# Shaping a nanobody against the ribonuclease VapC

The surface that this nanobody covers on the bacterial ribonuclease VapC is mostly helical. Alanines and leucines give it a greasy character, while arginines and proline-containing loops lie around it.

Here is the target sequence: MRRVFLDTNVLLCAALQPDPRSDAARALLARGGVISVQVLNEFTAVARRKLRRPWPEVGRALAAIRTLCPAPQPLTLAVHDAALGLAETLGYTIDDALILASALEAGCDTLLSQDLQDGQMIEGRLTIRNPFAAP

And here is the starting nanobody, 121 residues long: QVQLVESGGGLVQAGDSLRLSCAASGLTPSIAALGWFRQAPGREREFVASIKLRDGRTYGTDSVKGRFAISRDNAKNTMYLQMNSLKPEDTAVYYCAAVDFGPYGSFELYWGQGTQVTVSS

Predicted structure:
């Protein structure tokens, strides 16, 4: 069964500001997908620091995300250790490596992300796809 | 306009069962999921269970898995939470919620007014 992990930028396209990719992002969330606590933390950080949204609005968005994508993957020591290995081996930032490690731990075969390298395969089993690739 | 009304709460003893109902009106095709949250005194409102409207898939958080079951009756536009083997730690106000992909650039999350569940030992 195919499992799809949603990176933080997909959630941001769906919420909190006008975005030409919003309809596509909302369709992805409506189908559901796997997220992690790292995704929730990054969403919160961007919403507060870059988008300057008040806490009540961020809280409502997070509750909606949790309702659509329940059971976020926890940030465990095992995920952290795997992320360090990915960061060192593949040159990703620790934050990006935590996303990748969580997707692998959850058994996803696809990670949807605008910001990571489209088409890259991780450990022979996780493929990164940009769902918003322009023609 | 989405309106959500909970019912079925009450005072019960540990081990008892309750069935909560959430009557929903004004649901539009843009509603993506329905869910239950709960808030115990002095704690943050927490997610309990959800049902996706696209495919009917359900999920219950770990603390209620195996004891609570969410379901939906499409003909009545009603969502249910069957709560079995209730424990004192389940004591809370239970809220139903609807997730709408609202106007351009926002999620909308609608809440009911809540129904109290109290579980005594």
């Amino acid at each position: 069964m195919r499992r799809v992990f949603l990176d933080t930028n997909v959630l941001l396209c769906a919420a909190l500001q006008p975005d030409p990719r919003s309809d596509a992002a909302r369709a992805l969330l409506a189908r559901g997908g796997v997220i992690s606590v790292q995704v929730l933390n990054e969403f919160t950080a961007v919403a507060r620091r870059k988008l300057r949204r008040p806490w009540p609005e961020v809280g409502r968005a997070l509750a909606a995300i949790r309702t659509l994508c329940p059971a976020p993957q926890p940030l465990t020591l095992a995920v952290h250790d795997a992320a360090l290995g990915l960061a060192e081996t593949l040159g990703y930032t620790i934050d990006d490596a935590l996303i990748l490690a969580s997707a692998l731990e959850a058994g996803c075969d696809t990670l949807l992300s605008q910001d990571l390298q489209d088409g890259q395969m991780i450990e022979g089993r996780l493929t990164i796809r940009n769902p918003f690739a322009a023609p | 306009q989405v309106q959500l009304v909970e019912s079925g709460g009450g005072l019960v003893q540990a081990g008892d069962s309750l069935r909560l109902s959430c009557a929903a009106s004004g649901l539009t095709p843009s509603i993506a999921a329905l869910g239950w949250f709960r808030q115990a005194p002095g704690r943050e409102r927490e997610f309990v269970a959800s049902i996706k409207l696209r495919d009917g898939r359900t999920y219950g958080t770990d603390s209620v898995k195996g004891r609570f079951a969410i379901s939906r009756d499409n003909a009545k536009n009603t969502m249910y939470l069957q709560m079995n083997s209730l424990k004192p730690e389940d004591t809370a106000v239970y809220y139903c919620a609807a997730v709408d992909f609202g106007p351009y650039g926002s999620f909308e999350l609608y809440w009911g007014q809540g129904t109290q569940v109290t579980v005594s030992s």

We number each chain sequentially, without an antibody numbering scheme. All the structures and all the gains and losses in binding are computed, and none has been checked by experiment.

At the start, the binder's CDR3 lays V99, F101 and F107 against the target's helices, while CDR2 and the framework cover the stretch around the target's T67 and P70. Each trial makes its substitutions in the parent sequence, the best design so far, and is judged against it.

## 1. G35D+Y104A

We begin with G35D in CDR1 and Y104A in CDR3, and the pair is expected to hurt badly. In the parent, G35 only grazes the target's T67, and Y104 brushes the target's P18 and R26. The variant has no reliable pose, so we cannot inspect its contacts. An aspartate may be hard to bury where there was no side chain, but either substitution could be responsible.

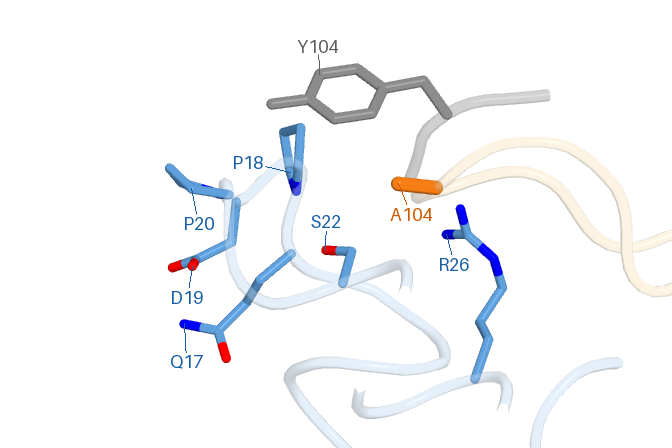
Y104A near the target's Q17, P18 and R26, with the old side chain gray, the new one orange and target residues blue. The close-ups each come from a single predicted structure, whose polar contacts are dashed; the text goes by what most predictions agree on, which may be fewer bonds.

## 2. Y59I+G105N

With Y59I in CDR2 and G105N in CDR3, we get what is expected to be a weaker binder. The parent's Y59 rests on the target's P70 and A71, and G105 hydrogen bonds, backbone to backbone, with the target's L16 and Q17. Isoleucine lacks the flat ring that suits a proline, and asparagine could restrict the loop. Without a trustworthy pose, both explanations remain guesses.

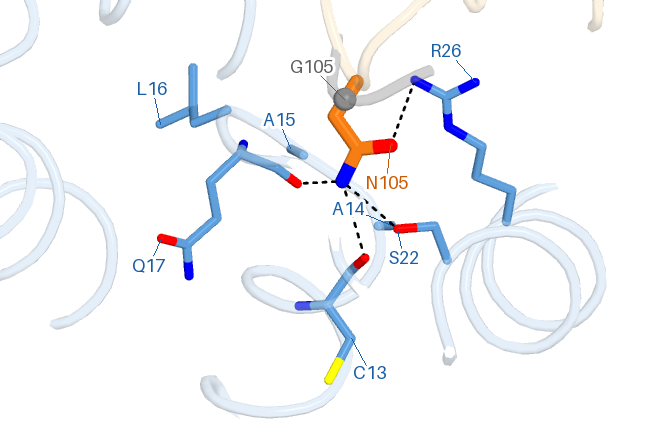
G105N beside the target's A15, L16, Q17 and R26.

## 3. S50Y+F101P

Next come S50Y in CDR2 and F101P in CDR3, and the modelled interface deteriorates sharply. The small S50 hydrogen bonds to the backbone of the target's T67, while F101 lies across the target's R26, A30 and L68. No dependable pose emerges for the variant. Tyrosine may be too bulky for the serine's place, and proline would remove a large hydrophobic surface while constraining the backbone.

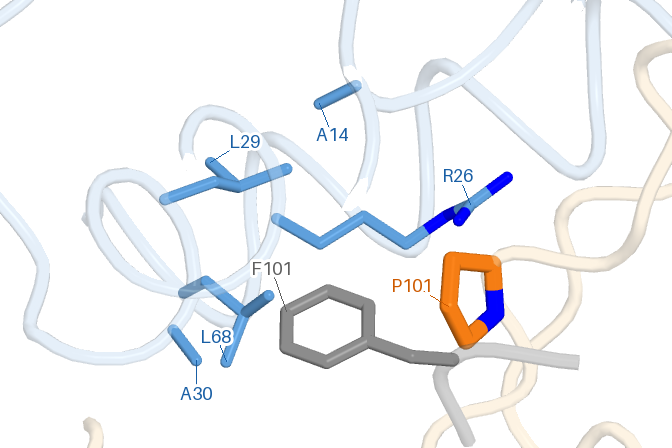
F101P with the target's R26, L29, A30 and L68.

## 4. Y59L+Y104H

Combining Y59L with Y104H is expected to give a much weaker binder. The first removes the ring that covers the target's P70 and A71, and the second alters a light contact with the target's P18 and R26. Again the variant cannot be placed with confidence, so we cannot say which tyrosine is missed.

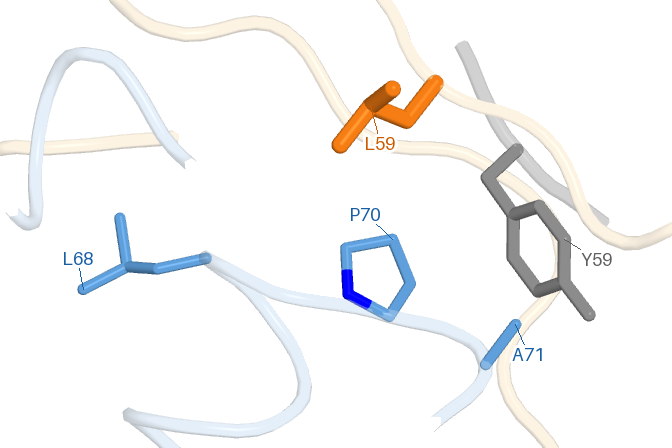
Y59L next to the target's L68, P70 and A71.

## 5. F101R+Y104R

Two arginines in CDR3, F101R+Y104R, are expected to hurt a great deal. Both original rings are near the target's R26, and F101 also covers the target's nonpolar A30 and L68. Positive charge seems a poor match for greasy residues beside an arginine, though there is no credible pose to check that against. After this trial, the starting design is still the parent sequence.

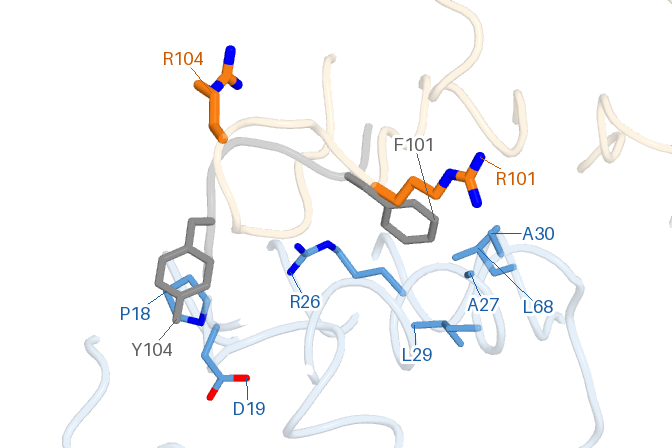
F101R+Y104R around the target's P18, R26, A30 and L68.

## 6. R54V+Y104S

When we pair R54V in CDR2 with Y104S, the modelled interface improves. Valine keeps the contact with the target's R31 without setting one positive charge against another, which may be the benefit. S104 stays lightly in touch with the target's P18 but leaves R26.

Elsewhere, the binder's A33 meets the target's L68 and its K52 meets the target's R31 and G32, while its F37 leaves the target's A63. We cannot divide the credit, but tyrosine at 104 is evidently dispensable in this setting. Both substitutions enter the parent sequence.

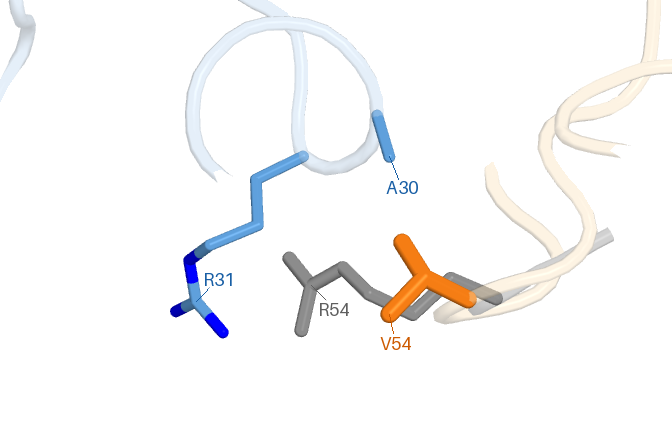
R54V alongside the target's A30 and R31.

## 7. A33Y+P103G

A33Y in CDR1, together with P103G in CDR3, makes the modelled interface deteriorate severely. A33 sits against the target's L68, whereas the tyrosine lies on the target's A27 and A30. P103 has no steady contact, and the glycine gains a backbone hydrogen bond to the target's R26.

However, the binder's K52, V54 and V99 lose their contacts with the target's G32, R31 and A64, respectively. A large ring in a small space, or a looser loop, may have shifted the whole binder. We keep the parent.

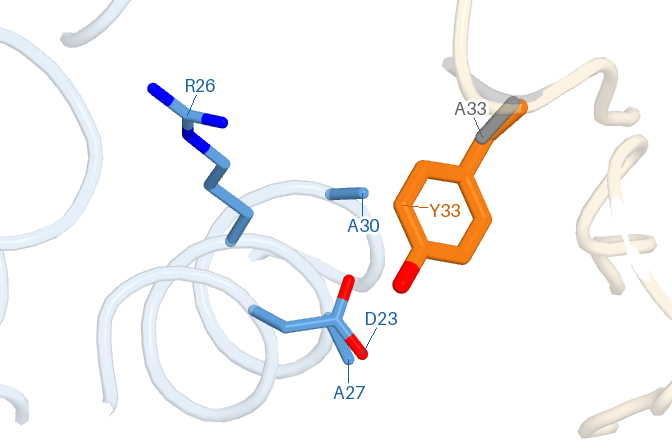
A33Y near the target's R26, A27 and A30, with the old binder laid onto the new pose.

## 8. F101L

The single substitution F101L is expected to help. Leucine touches the target's R26, L29, A30 and L68, just as phenylalanine does in the parent, and its backbone adds a hydrogen bond to that R26. The binder's A32 now reaches the target's A30 and L68, and its K52 also reaches that leucine. The smaller side chain probably lets the neighbouring loops settle closer. We carry L101 forward.

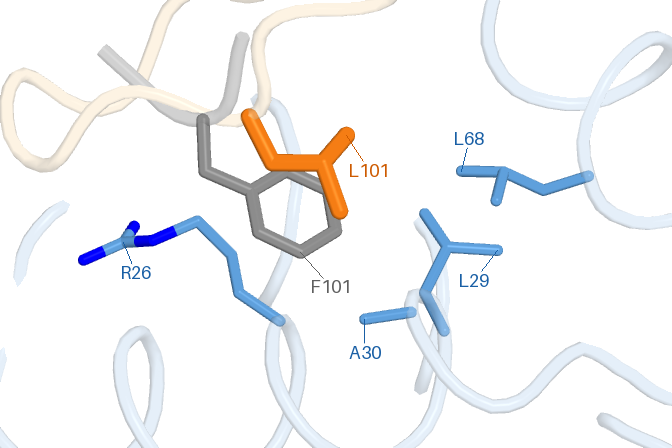
F101L among the target's R26, L29, A30 and L68.

## 9. L101S+G105V

L101S+G105V is expected to yield a weaker binder. Where leucine fills the hydrophobic patch, serine only skims the target's R26 and A30, and the binder's A32 and A33 lose hold of the target's L68. V105 makes backbone hydrogen bonds to the target's Q17 and R26, where this parent's glycine has only faint contacts. The likely reading is that those bonds cannot repay the lost nonpolar packing, and the parent stays.

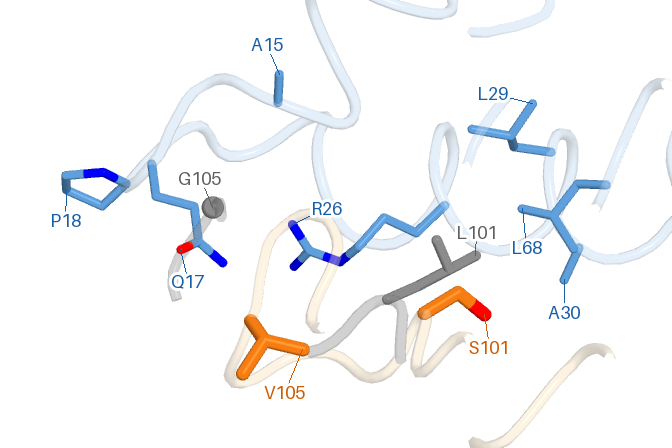
L101S+G105V with the target's Q17, R26, A30 and L68.

## 10. S50A+Y59E

The CDR2 pair S50A+Y59E leaves the modelled interface about as good as before. Alanine gives up the hydrogen bond to the backbone of the target's T67 but nestles against that residue. Glutamate lies along the target's P70 and A71, as tyrosine does. Nearby contacts are traded, so neither the hydroxyl nor the ring looks essential here. With no gain, we keep S50 and Y59.

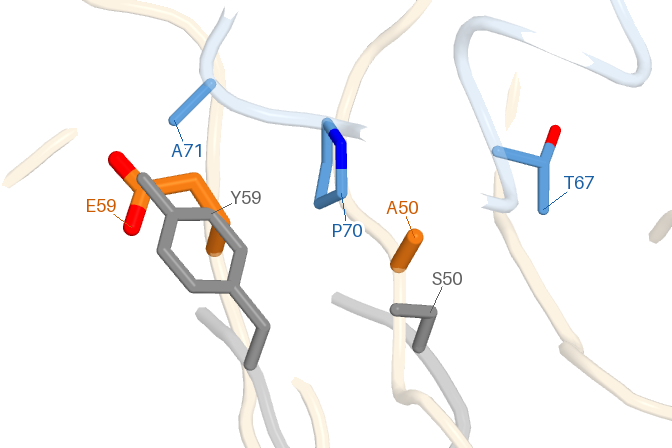
S50A+Y59E facing the target's T67, P70 and A71.

## 11. Y59D+S106T

Y59D, with S106T in CDR3, is expected neither to help nor to hurt. The shorter aspartate keeps the contact with the target's P70 but no longer reaches A71, and T106 grazes the target's A15 just as serine does. Position 59 has now accepted both acidic residues, which cautions us against blaming the losses in trials 2 and 4 simply on a missing ring. The parent is unchanged.

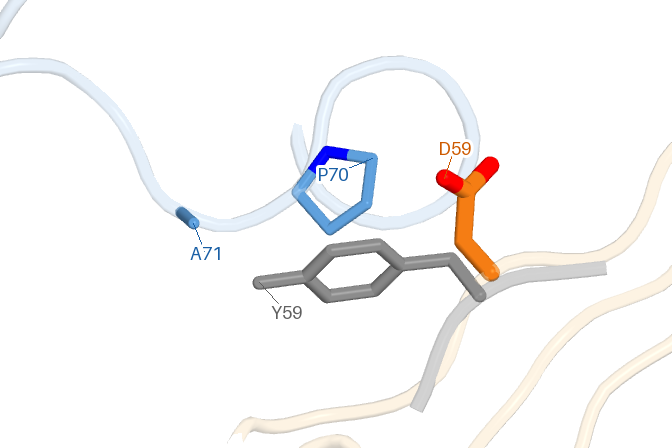
Y59D by the target's P70 and A71.

## 12. V54R+L101F

Restoring two starting residues with V54R+L101F is expected to hurt. R54 brings its positive charge close to the target's R31. F101 still covers the target's A30 and L68, but without the backbone hydrogen bond to R26, and the binder's A32 and K52 lose the contacts they gained in trial 8. Charge repulsion and a looser fit may both contribute, and we retain V54 and L101.

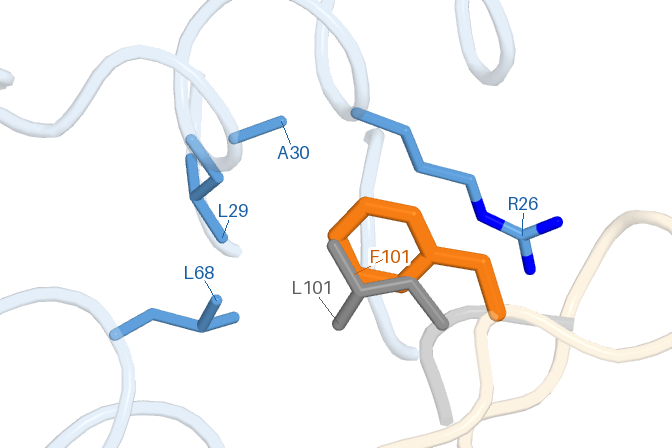
L101F against the target's R26, L29, A30 and L68.

## 13. G105P

With G105P alone, the modelled interface holds roughly steady. Like glycine, proline makes only glancing contact with the target's A15, L16 and R26. The binder's K52 gains a hydrogen bond to the backbone of the target's R31, while the salt bridge from the binder's E108 to the target's R60 disappears. Position 105 apparently does not need glycine's flexibility, but proline offers no advantage and is not adopted.

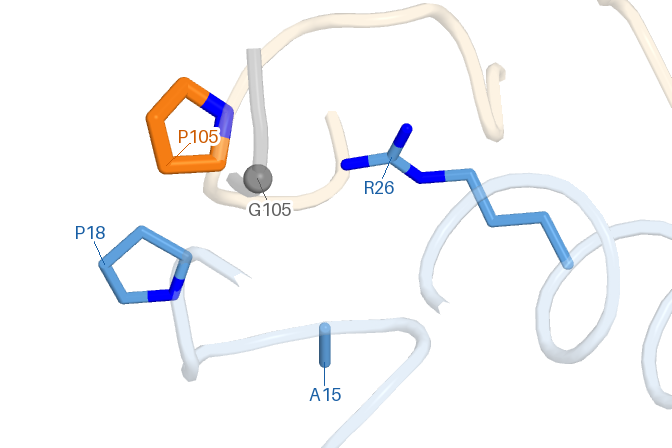
G105P close to the target's A15, P18 and R26.

## 14. L101M

Now we try L101M, and the modelled interface deteriorates. Methionine keeps contact with the target's R26 and L29 but loses A30, L68 and the backbone hydrogen bond. The binder's A32 also leaves the target's L68, and the salt bridge to the target's R60 is lost. Being hydrophobic seems insufficient here: a slender, flexible chain may fill the patch less well than branched leucine, which we keep.

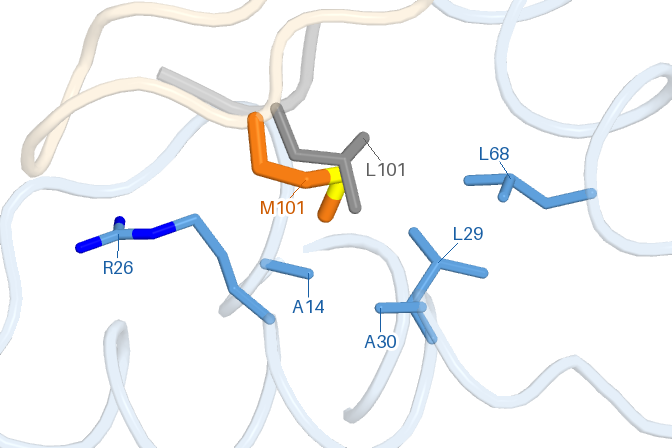
L101M with the target's R26, L29, A30 and L68.

## 15. A32K+E108D

A32K in CDR1 plus E108D in CDR3 is expected to make a stronger binder. Lysine keeps alanine's contact with the target's A30 but gives up L68, and aspartate preserves the salt bridge to the target's R60. The binder's F37 returns to the target's A63, while its K52 and V54 leave the target's L68 and R31, respectively.

The shorter acid might hold the salt bridge with less freedom to move, but the contacts do not clearly explain the gain. Both substitutions join the parent sequence.

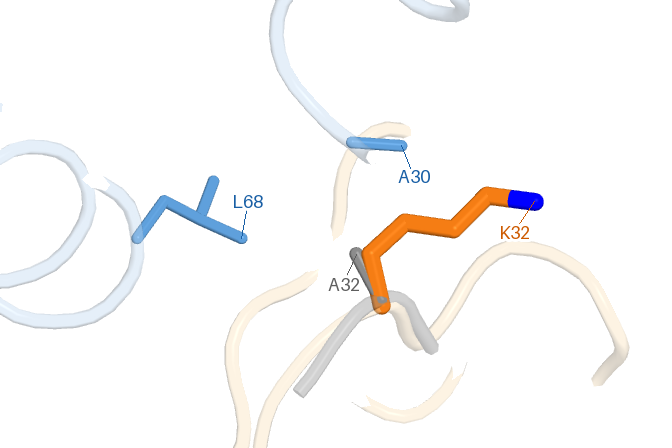
A32K near the target's A30 and L68.

## 16. G105Y+S106Y

Adding two tyrosines with G105Y+S106Y is expected to make little difference to binding. Y105 merely brushes the target's Q17, where glycine lightly touches A15, L16 and Q17. Y106 goes well beyond serine's faint contact with the target's A15, leaning on that residue and on the target's R53 and A61. There is room for bulk here, but the extra contact brings no predicted benefit, so the parent stands.

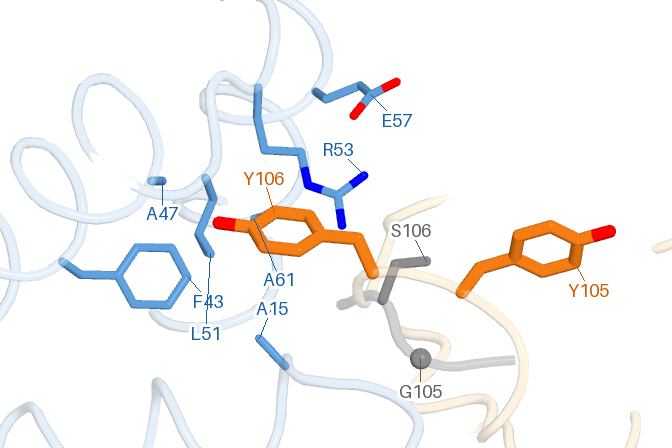
G105Y+S106Y with the target's A15, R53 and A61.

## 17. K52N+L101F

With K52N in CDR2 and L101F in CDR3, the modelled interface improves. The parent's K52 hovers by the target's A30, R31, G32 and L68, whereas asparagine hydrogen bonds to the backbone of that A30. F101 covers the target's R26, L29, A30 and L68, as leucine does. The binder's S106 gains a backbone hydrogen bond to the target's R26, and its F107 exchanges the target's A14 for L68.

Because leucine beat phenylalanine in trial 8, it is tempting to credit N52, which also removes a positive charge near the target's R31. But the surroundings have changed, and neither substitution is isolated here. We keep both.

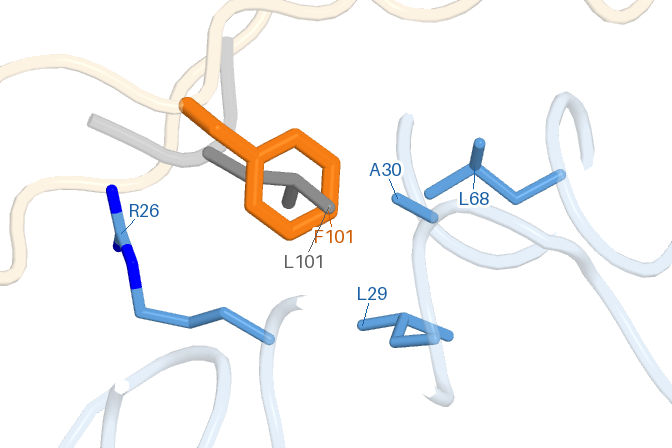
L101F amid the target's R26, L29, A30 and L68.

## What this target wants from a binder

The best design overall comes from trial 17 and is expected to be a much stronger binder than the start. It carries A32K+K52N+R54V+Y104S+E108D, with position 101 back at phenylalanine.

Its sequence is: QVQLVESGGGLVQAGDSLRLSCAASGLTPSIKALGWFRQAPGREREFVASINLVDGRTYGTDSVKGRFAISRDNAKNTMYLQMNSLKPEDTAVYYCAAVDFGPSGSFDLYWGQGTQVTVSS

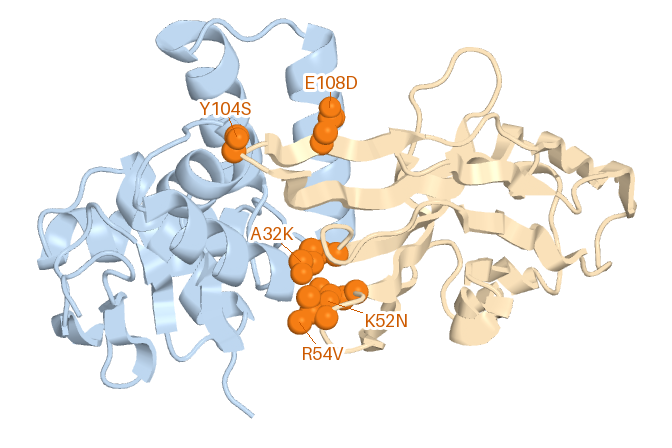
The whole final complex, with the target pale blue, the binder pale orange and the side chains that differ from the start as orange spheres.

The predictions favor a hydrophobic centre supplied by CDR3. The binder's V99 covers the target's A64, T67 and L68, and its F107 spans the target's A15, L29, A61 and I65, though neither position was varied. Position 101 does best with leucine or phenylalanine, depending on its neighbours, over the target's L29, A30 and L68. The binder's F37, L109 and W111 gather around the target's A63, and its F47 and Y59 cover the target's P70.

Around that centre, the favored design keeps small side chains at binder positions 33, 35 and 50. It offers asparagine at 52 to the backbone of the target's A30, an acid at 108 to the target's R60, and the CDR3 backbone to the target's R26. Binder positions 59, 105 and 106 accept several kinds of side chain, without a predicted gain.

The predictions argue against methionine at binder position 101. With less certainty, since these came in pairs, they also disfavor serine, proline or arginine there, bulk at 33 or 50, an acid at 35, and arginine at 54 facing the target's R31. Above all, they give no reason to trade the fit of the hydrophobic centre for extra contacts at its edge.